The target was the eukaryotic translation initiation factor eIF1 from Endopterygota.

Target sequence: MSIQNLNTFDPFADAIKGADDDVQDGLVHIRIQQRNGRKTLTTVQGLSAEYDLKKIVRACKKEFACNGTVIEHPEYGEVLQLQGDQRENICQWLTKSGLAKPDQLKVHGF

Starting nanobody, numbered sequentially along its chain: QVQLQESGGGLVQAGGSLRLSCAASGSISIITRTGWYRQAPGKQRELLASIQRDGSTDYADSVKDRFTISRDNAKNTVYLQINSLKPEDTAVYYCNSFIFGRSSDDDNYWGQGTQVTVSS

Predicted structure:
């Protein structure tokens, strides 16, 4: 359970909670979260700060036909959130687009 | 806005070689990957080779012993050397670049293509 937002319930907030504690290891972390009674969410954390994550989420929404947004996490910075279980799609697309190499990707929840 | 322009195609006899160029112009920011593709009439466009921002390259198995991708950053140009050409290499060749810097409008760009025709 996420505690990042004490005053709000963000449907994307729980996606970070179950991750490994070494989030600054140079990897791109891909996680899922299934909220109680709600749709699965996929988060992508650790993309280079020099990239425009709003542009990346727009491309992902088009490619995967899903909703998505960029959130600001107090500890991890900007995090990409996508509706649905997009783990396989995002791994393939990040590699195809040159945003990450396969050995930089860490997929959680498998 | 970014534009990609391919050049270097033409008519060549089987066994010959060509060097294709993909020149990028405009408001160029961070290019993360450039790929060369080809499309023969009635067929799907296929990826042949790509080069990433760090210079690492990938090739389709069908061409990896005959094609070489390279880049000249000073000219914003990516090349595809295509050797030992066969009639089945006849196609329109396209380049595509993914761009994710904060100053670009789109996530990827395609050129208009350059025709390669290999006669027997």

All structures and outcomes here were computed, and none was confirmed by experiment.

The first candidate changed the nanobody's phenylalanine 100, in CDR3, to valine. Due to this replacement, the predicted interaction was reinforced. Phe100 had rested against the target's Tyr51, Lys55, Ile56, Trp93, Ser97 and Leu99. Val100 kept Tyr51, Ile56 and Leu99, along with a backbone hydrogen bond to the target's Asp52. The pose shifted: the binder's Thr32 settled against Ser97 and Leu99 and its Gln52 reached Lys96, while Ile30 lost Glu50 and Tyr51, and Thr32 also left Tyr51. A smaller hydrophobic side chain may have let the surrounding loops sit better. This candidate became the parent.

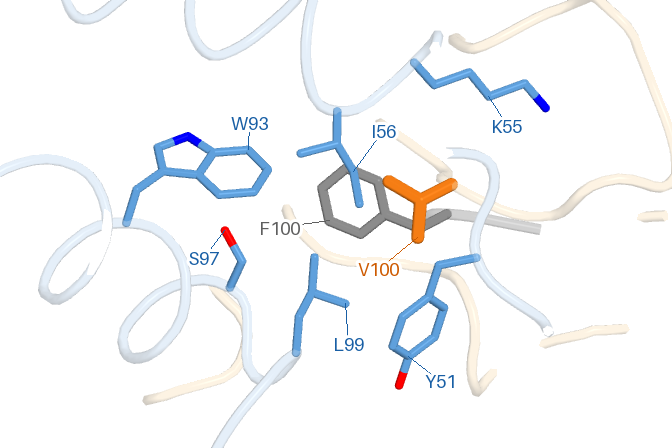
Phenylalanine 100 to valine near the target's Tyr51, Ile56 and Leu99, with the old side chain gray, the new one orange and target residues blue. Each close-up shows one of several predicted models, with close polar atoms joined by dashes; the text counts only contacts that most of the models share.

Next, CDR3's phenylalanine 98 was changed to tyrosine. This variant's affinity was estimated to be far lower than the parent's. Phe98 had touched Ala59 on a target helix, whereas the tyrosine version could not be placed reliably. The added hydroxyl may have been hard to accommodate against a nonpolar surface.

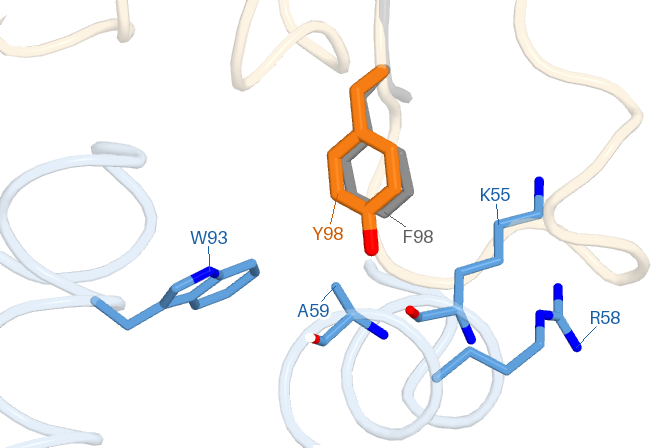
Phenylalanine 98 to tyrosine, overlaid on the parent's pose, near the target's Ala59 and Trp93.

Changing aspartate 106 to glycine, also in CDR3, was predicted to be strongly affinity-reducing. Asp106 had hydrogen-bonded through its backbone to the target's Lys55, and the candidate had no dependable pose. Glycine retains those backbone atoms, so the cost may have come from a looser loop or the loss of negative charge near the lysine.

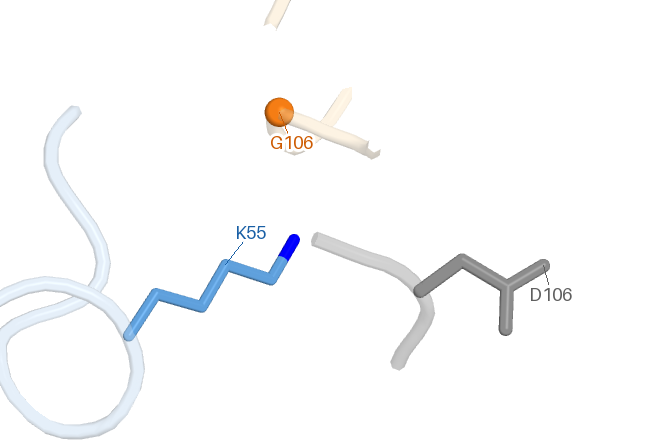
Aspartate 106 to glycine, overlaid on the parent's pose, beside the target's Lys55.

With CDR3's serine 104 changed to arginine, predicted binding deteriorated. The backbone of Ser104 had bonded to the target's Lys55, but Arg104 made no lasting contact. The binder's Ser103 picked up a hydrogen bond to Lys55, while Asp106 lost its own and Arg102 left the target's Glu50. A long, positive side chain probably suited the lysine's surroundings poorly.

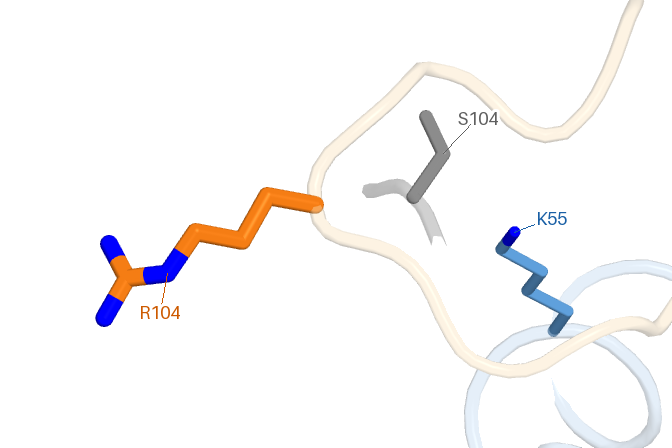
Serine 104 to arginine beside the target's Lys55.

Another candidate changed isoleucine 99, in CDR3, to proline and was modelled as by far the weaker binder. Ile99 had only grazed the target's Lys55, yet with proline no convincing complex emerged. Proline restricts the backbone and lacks an amide hydrogen, which could have distorted the loop between Phe98 and Val100.

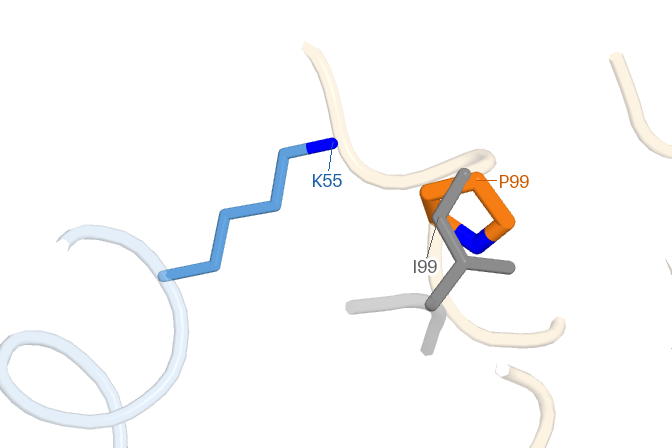
Isoleucine 99 to proline, overlaid on the parent's pose, near the target's Lys55.

Due to the replacement of threonine 32 with serine in CDR1, the predicted interaction was severely undermined. Thr32 had nestled against the target's Ser97 and Leu99, and the serine variant's position was uncertain. Serine keeps the hydroxyl but lacks the methyl group, which may have supplied useful nonpolar contact.

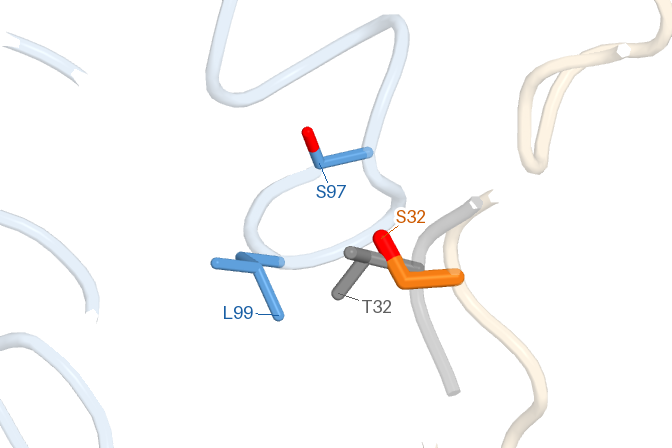
Threonine 32 to serine, overlaid on the parent's pose, near the target's Ser97 and Leu99.

For serine 104 to glycine, affinity was estimated to be far below the parent's. No reliable pose remained in which to look for the backbone bond to the target's Lys55. Since both arginine and glycine fared worse here, serine may have offered a useful compromise, taking little room without making the loop too flexible.

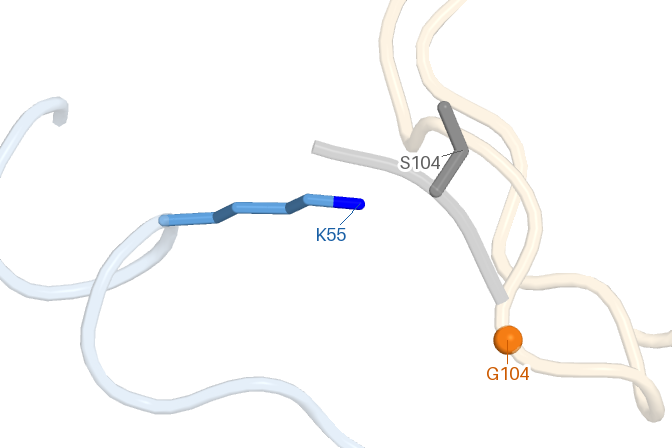
Serine 104 to glycine, overlaid on the parent's pose, beside the target's Lys55.

Aspartate 106 to tyrosine was predicted to be affinity-reducing. In place of the backbone bond to the target's Lys55, Tyr106 bonded to the backbone of Asp52 and lay against Lys55, Ile56, Trp93 and Leu99, with the nanobody in a different pose. The ring occupied part of the hydrophobic patch that Val100 had used in the parent, so its new contacts may have come at the expense of a better overall arrangement.

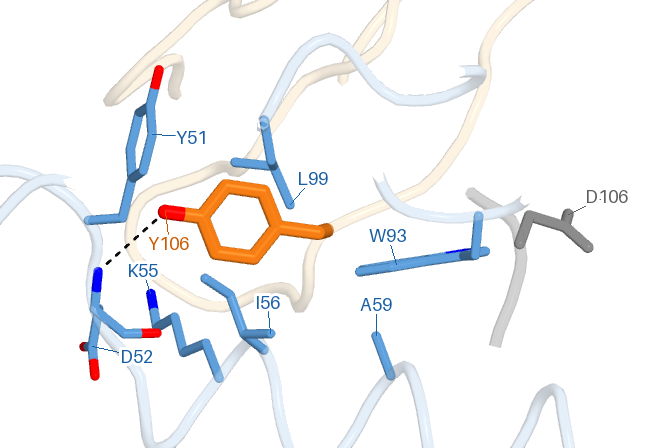
Aspartate 106 to tyrosine, with the parent overlaid on the new pose, near the target's Asp52, Lys55, Ile56, Trp93 and Leu99.

When valine 100 was changed to aspartate, predicted binding deteriorated sharply. Valine had sat against the target's Tyr51, Ile56 and Leu99, while the aspartate variant found no trustworthy placement. Burying a carboxylate among such side chains means stripping away its water without a compensating charge, a likely reason for the loss.

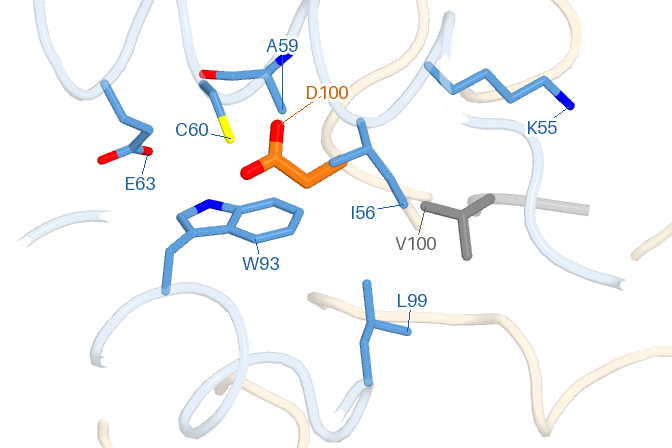
Valine 100 to aspartate, overlaid on the parent's pose, near the target's Ile56, Trp93 and Leu99.

The next candidate changed arginine 53, in CDR2, to glycine and was modelled as the stronger binder. Arg53 had touched the target's Ser97 and Gly98 and bonded to the Gly98 backbone. Glycine gave these up but kept the backbone hydrogen bond with Lys96. Elsewhere, the binder's Ile30 regained Glu50 and Tyr51 and Ser104 added a hydrogen bond to Lys55, although Val100 lost Tyr51. Removing bulk at the end of the target helix may have eased the fit of the other loops. This candidate became the parent.

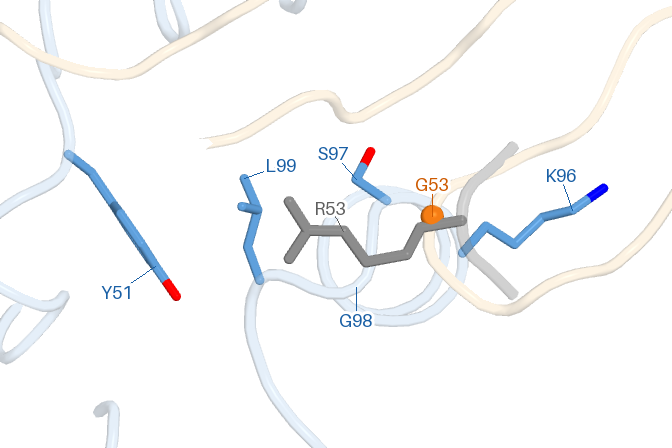
Arginine 53 to glycine near the target's Lys96, Ser97 and Gly98.

Due to the change of neighboring aspartate 54 to tyrosine, the predicted interaction was greatly undermined. Asp54 had rested against the target's Lys96 and shared a backbone hydrogen bond with it, whereas the variant could not be positioned with confidence. A small acidic residue plausibly suited this lysine better than a bulky, neutral ring.

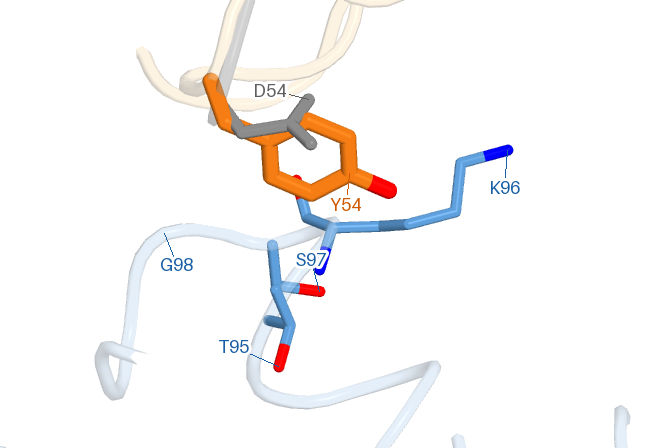
Aspartate 54 to tyrosine, overlaid on the parent's pose, near the target's Thr95, Lys96 and Ser97.

With CDR1's isoleucine 31 changed to aspartate, affinity was estimated to be much lower than the parent's. Ile31 had merely brushed the target's Ser97, yet the variant lacked a credible pose. The contacts did not explain this, though isoleucine may have supported the shape of CDR1.

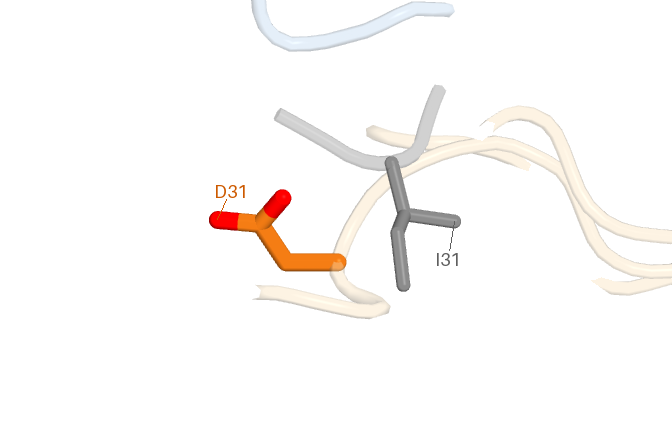
Isoleucine 31 to aspartate, overlaid on the parent's pose, with no target residue close enough to draw.

Threonine 32 to serine, tried again on the Gly53 parent, was predicted to be affinity-reducing. This time the complex could be inspected: Ser32 kept the target's Ser97 but lost Leu99, and the binder's Ile30 slipped from Glu50. That supported the idea that threonine's methyl group helped CDR1 meet the hydrophobic patch.

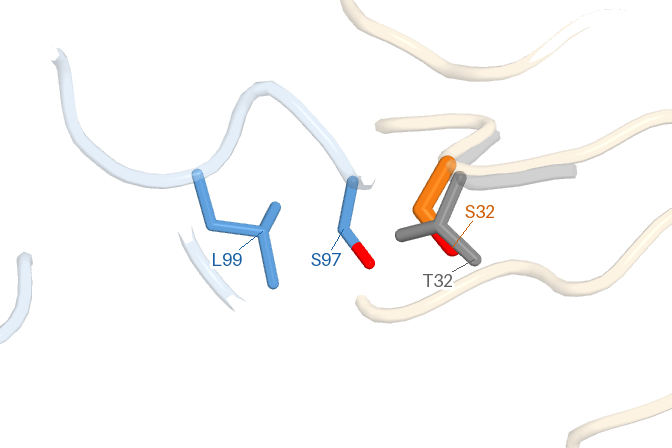
Threonine 32 to serine near the target's Ser97 and Leu99.

For phenylalanine 98 to tryptophan, modelled binding deteriorated. Phe98 now lay against the target's Ala59 and Trp93. Tryptophan kept both and added Lys55 and Ile56, but the binder's Val100 lost Leu99. Together with the tyrosine result, this suggested a site with little tolerance for a ring larger or more polar than phenylalanine's.

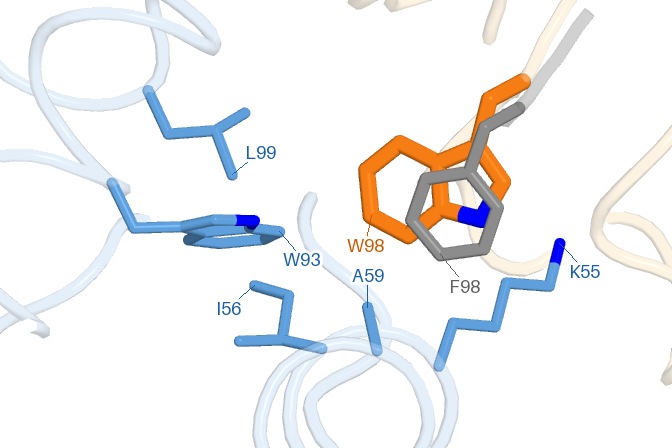
Phenylalanine 98 to tryptophan near the target's Lys55, Ile56, Ala59 and Trp93.

A further candidate changed valine 100 to leucine and was predicted to be much the weaker binder. Leu100 kept the target's Ile56 and Leu99 and reached Lys55, but lost the backbone hydrogen bond with Asp52. The binder's Phe98 left Trp93, and both Arg102 and Ile30 left Glu50, with Ile30 gaining Leu99. As with phenylalanine, a side chain larger than valine seemed to disturb the fit of its neighbors.

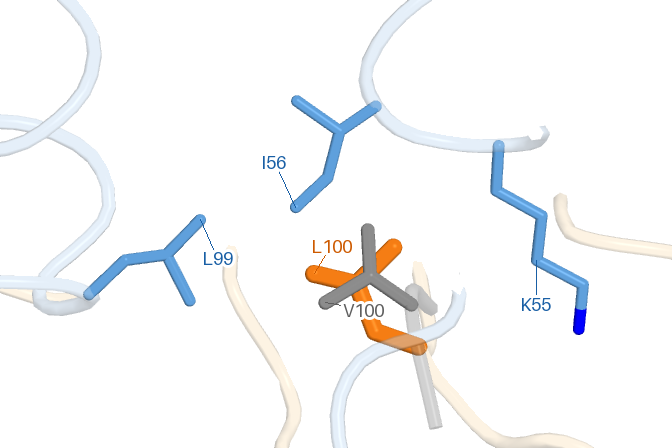
Valine 100 to leucine near the target's Lys55, Ile56 and Leu99.

Due to the replacement of glycine 53 with isoleucine, the predicted interaction was badly undermined. Gly53 had bonded backbone to backbone with the target's Lys96, and the isoleucine variant had no well-defined pose. Glycine had now outperformed both a charged and a hydrophobic residue, suggesting that this position needed room or backbone freedom.

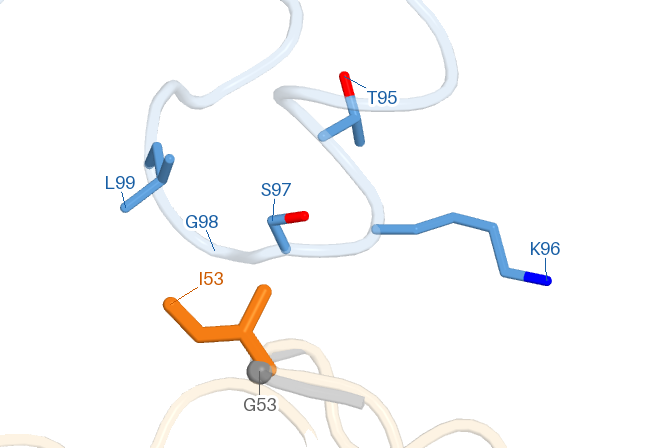
Glycine 53 to isoleucine, overlaid on the parent's pose, near the target's Lys96, Ser97 and Gly98.

For aspartate 107 to tyrosine, in CDR3, affinity was estimated to be far lower than the parent's. Asp107 had touched the target's Lys55 and formed a salt bridge with Arg58. The variant's placement was unresolved, but tyrosine could not supply the negative charge that probably suited this basic helix face.

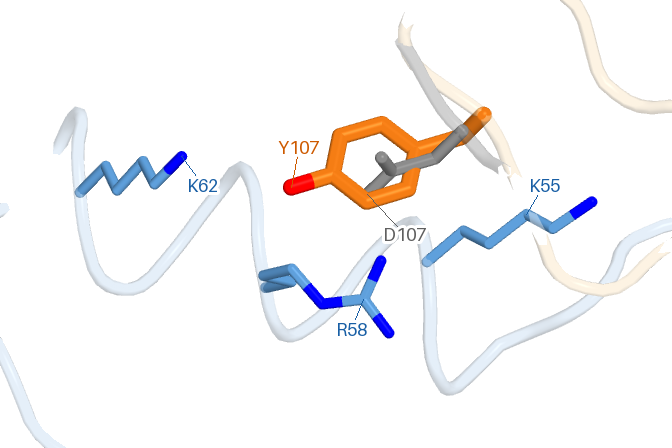
Aspartate 107 to tyrosine, overlaid on the parent's pose, near the target's Lys55, Arg58 and Lys62.

Isoleucine 99 to glycine was predicted to be affinity-enhancing. Both residues made only marginal contact with the target's Lys55, and the binder's Ser104 lost its added hydrogen bond to that lysine while keeping the backbone one. The contacts therefore did not explain the gain. Given the poor result with proline, backbone freedom here may have helped Phe98 and Val100 settle. This replacement was kept.

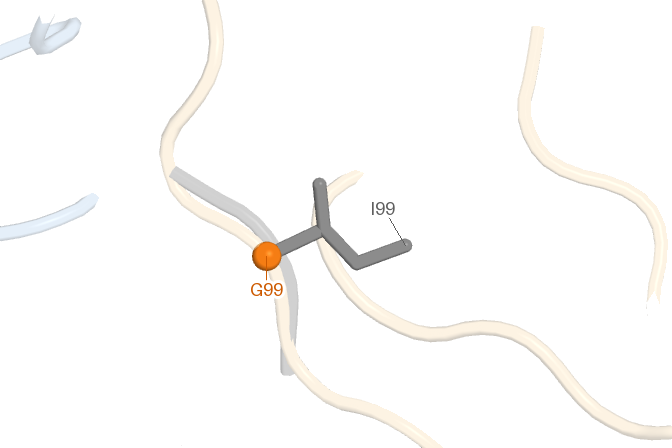
Isoleucine 99 to glycine, with no target residue close enough to draw.

That candidate was the best overall, combining phenylalanine 100 to valine, arginine 53 to glycine and isoleucine 99 to glycine. It was predicted to bind far better than the starting nanobody, although its modelled interface carried only moderate confidence.

Final sequence: QVQLQESGGGLVQAGGSLRLSCAASGSISIITRTGWYRQAPGKQRELLASIQGDGSTDYADSVKDRFTISRDNAKNTVYLQINSLKPEDTAVYYCNSFGVGRSSDDDNYWGQGTQVTVSS

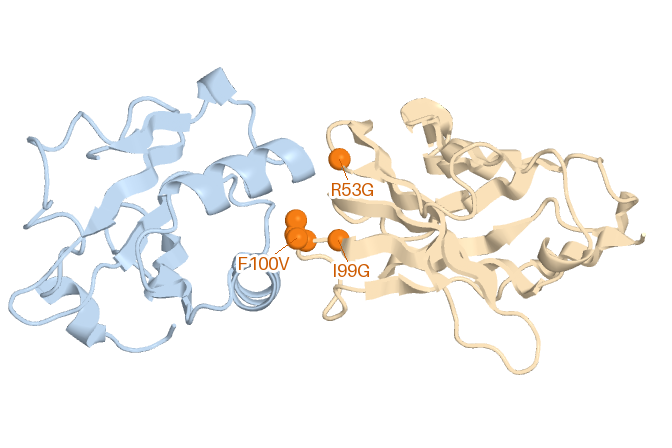
The whole final complex, with the target pale blue, the binder pale orange and the side chains that differ from the start as orange spheres.

The predictions favored a close, compact fit to the target's hydrophobic patch: valine at binder position 100 against Ile56 and Leu99, phenylalanine at 98 against Ala59 and Trp93, and threonine at 32 against Ser97 and Leu99. Around the target's basic residues they favored small polar or acidic side chains, with Asp54 beside Lys96, Ser104 and Asp106 offering their backbones to Lys55, and Asp107 pairing with Arg58. Glycine was preferred at 53, where the backbone met Lys96, and at 99, which made almost no contact. The binder's Ile30 lay against Glu50 and Tyr51, and its Arg102 met the same loop and formed a salt bridge with Glu78, though neither was varied.

The predictions disfavored extra bulk at 53, 98 and 100, aspartate at 31 or 100, tyrosine in place of the interface aspartates, arginine at 104 and proline at 99. Trimming was no general remedy, since serine at 32 and glycine at 104 or 106 also fared worse. What they favored was side chains that fitted their own sites while leaving the backbone hydrogen bonds to the target's Asp52, Lys55 and Lys96 intact.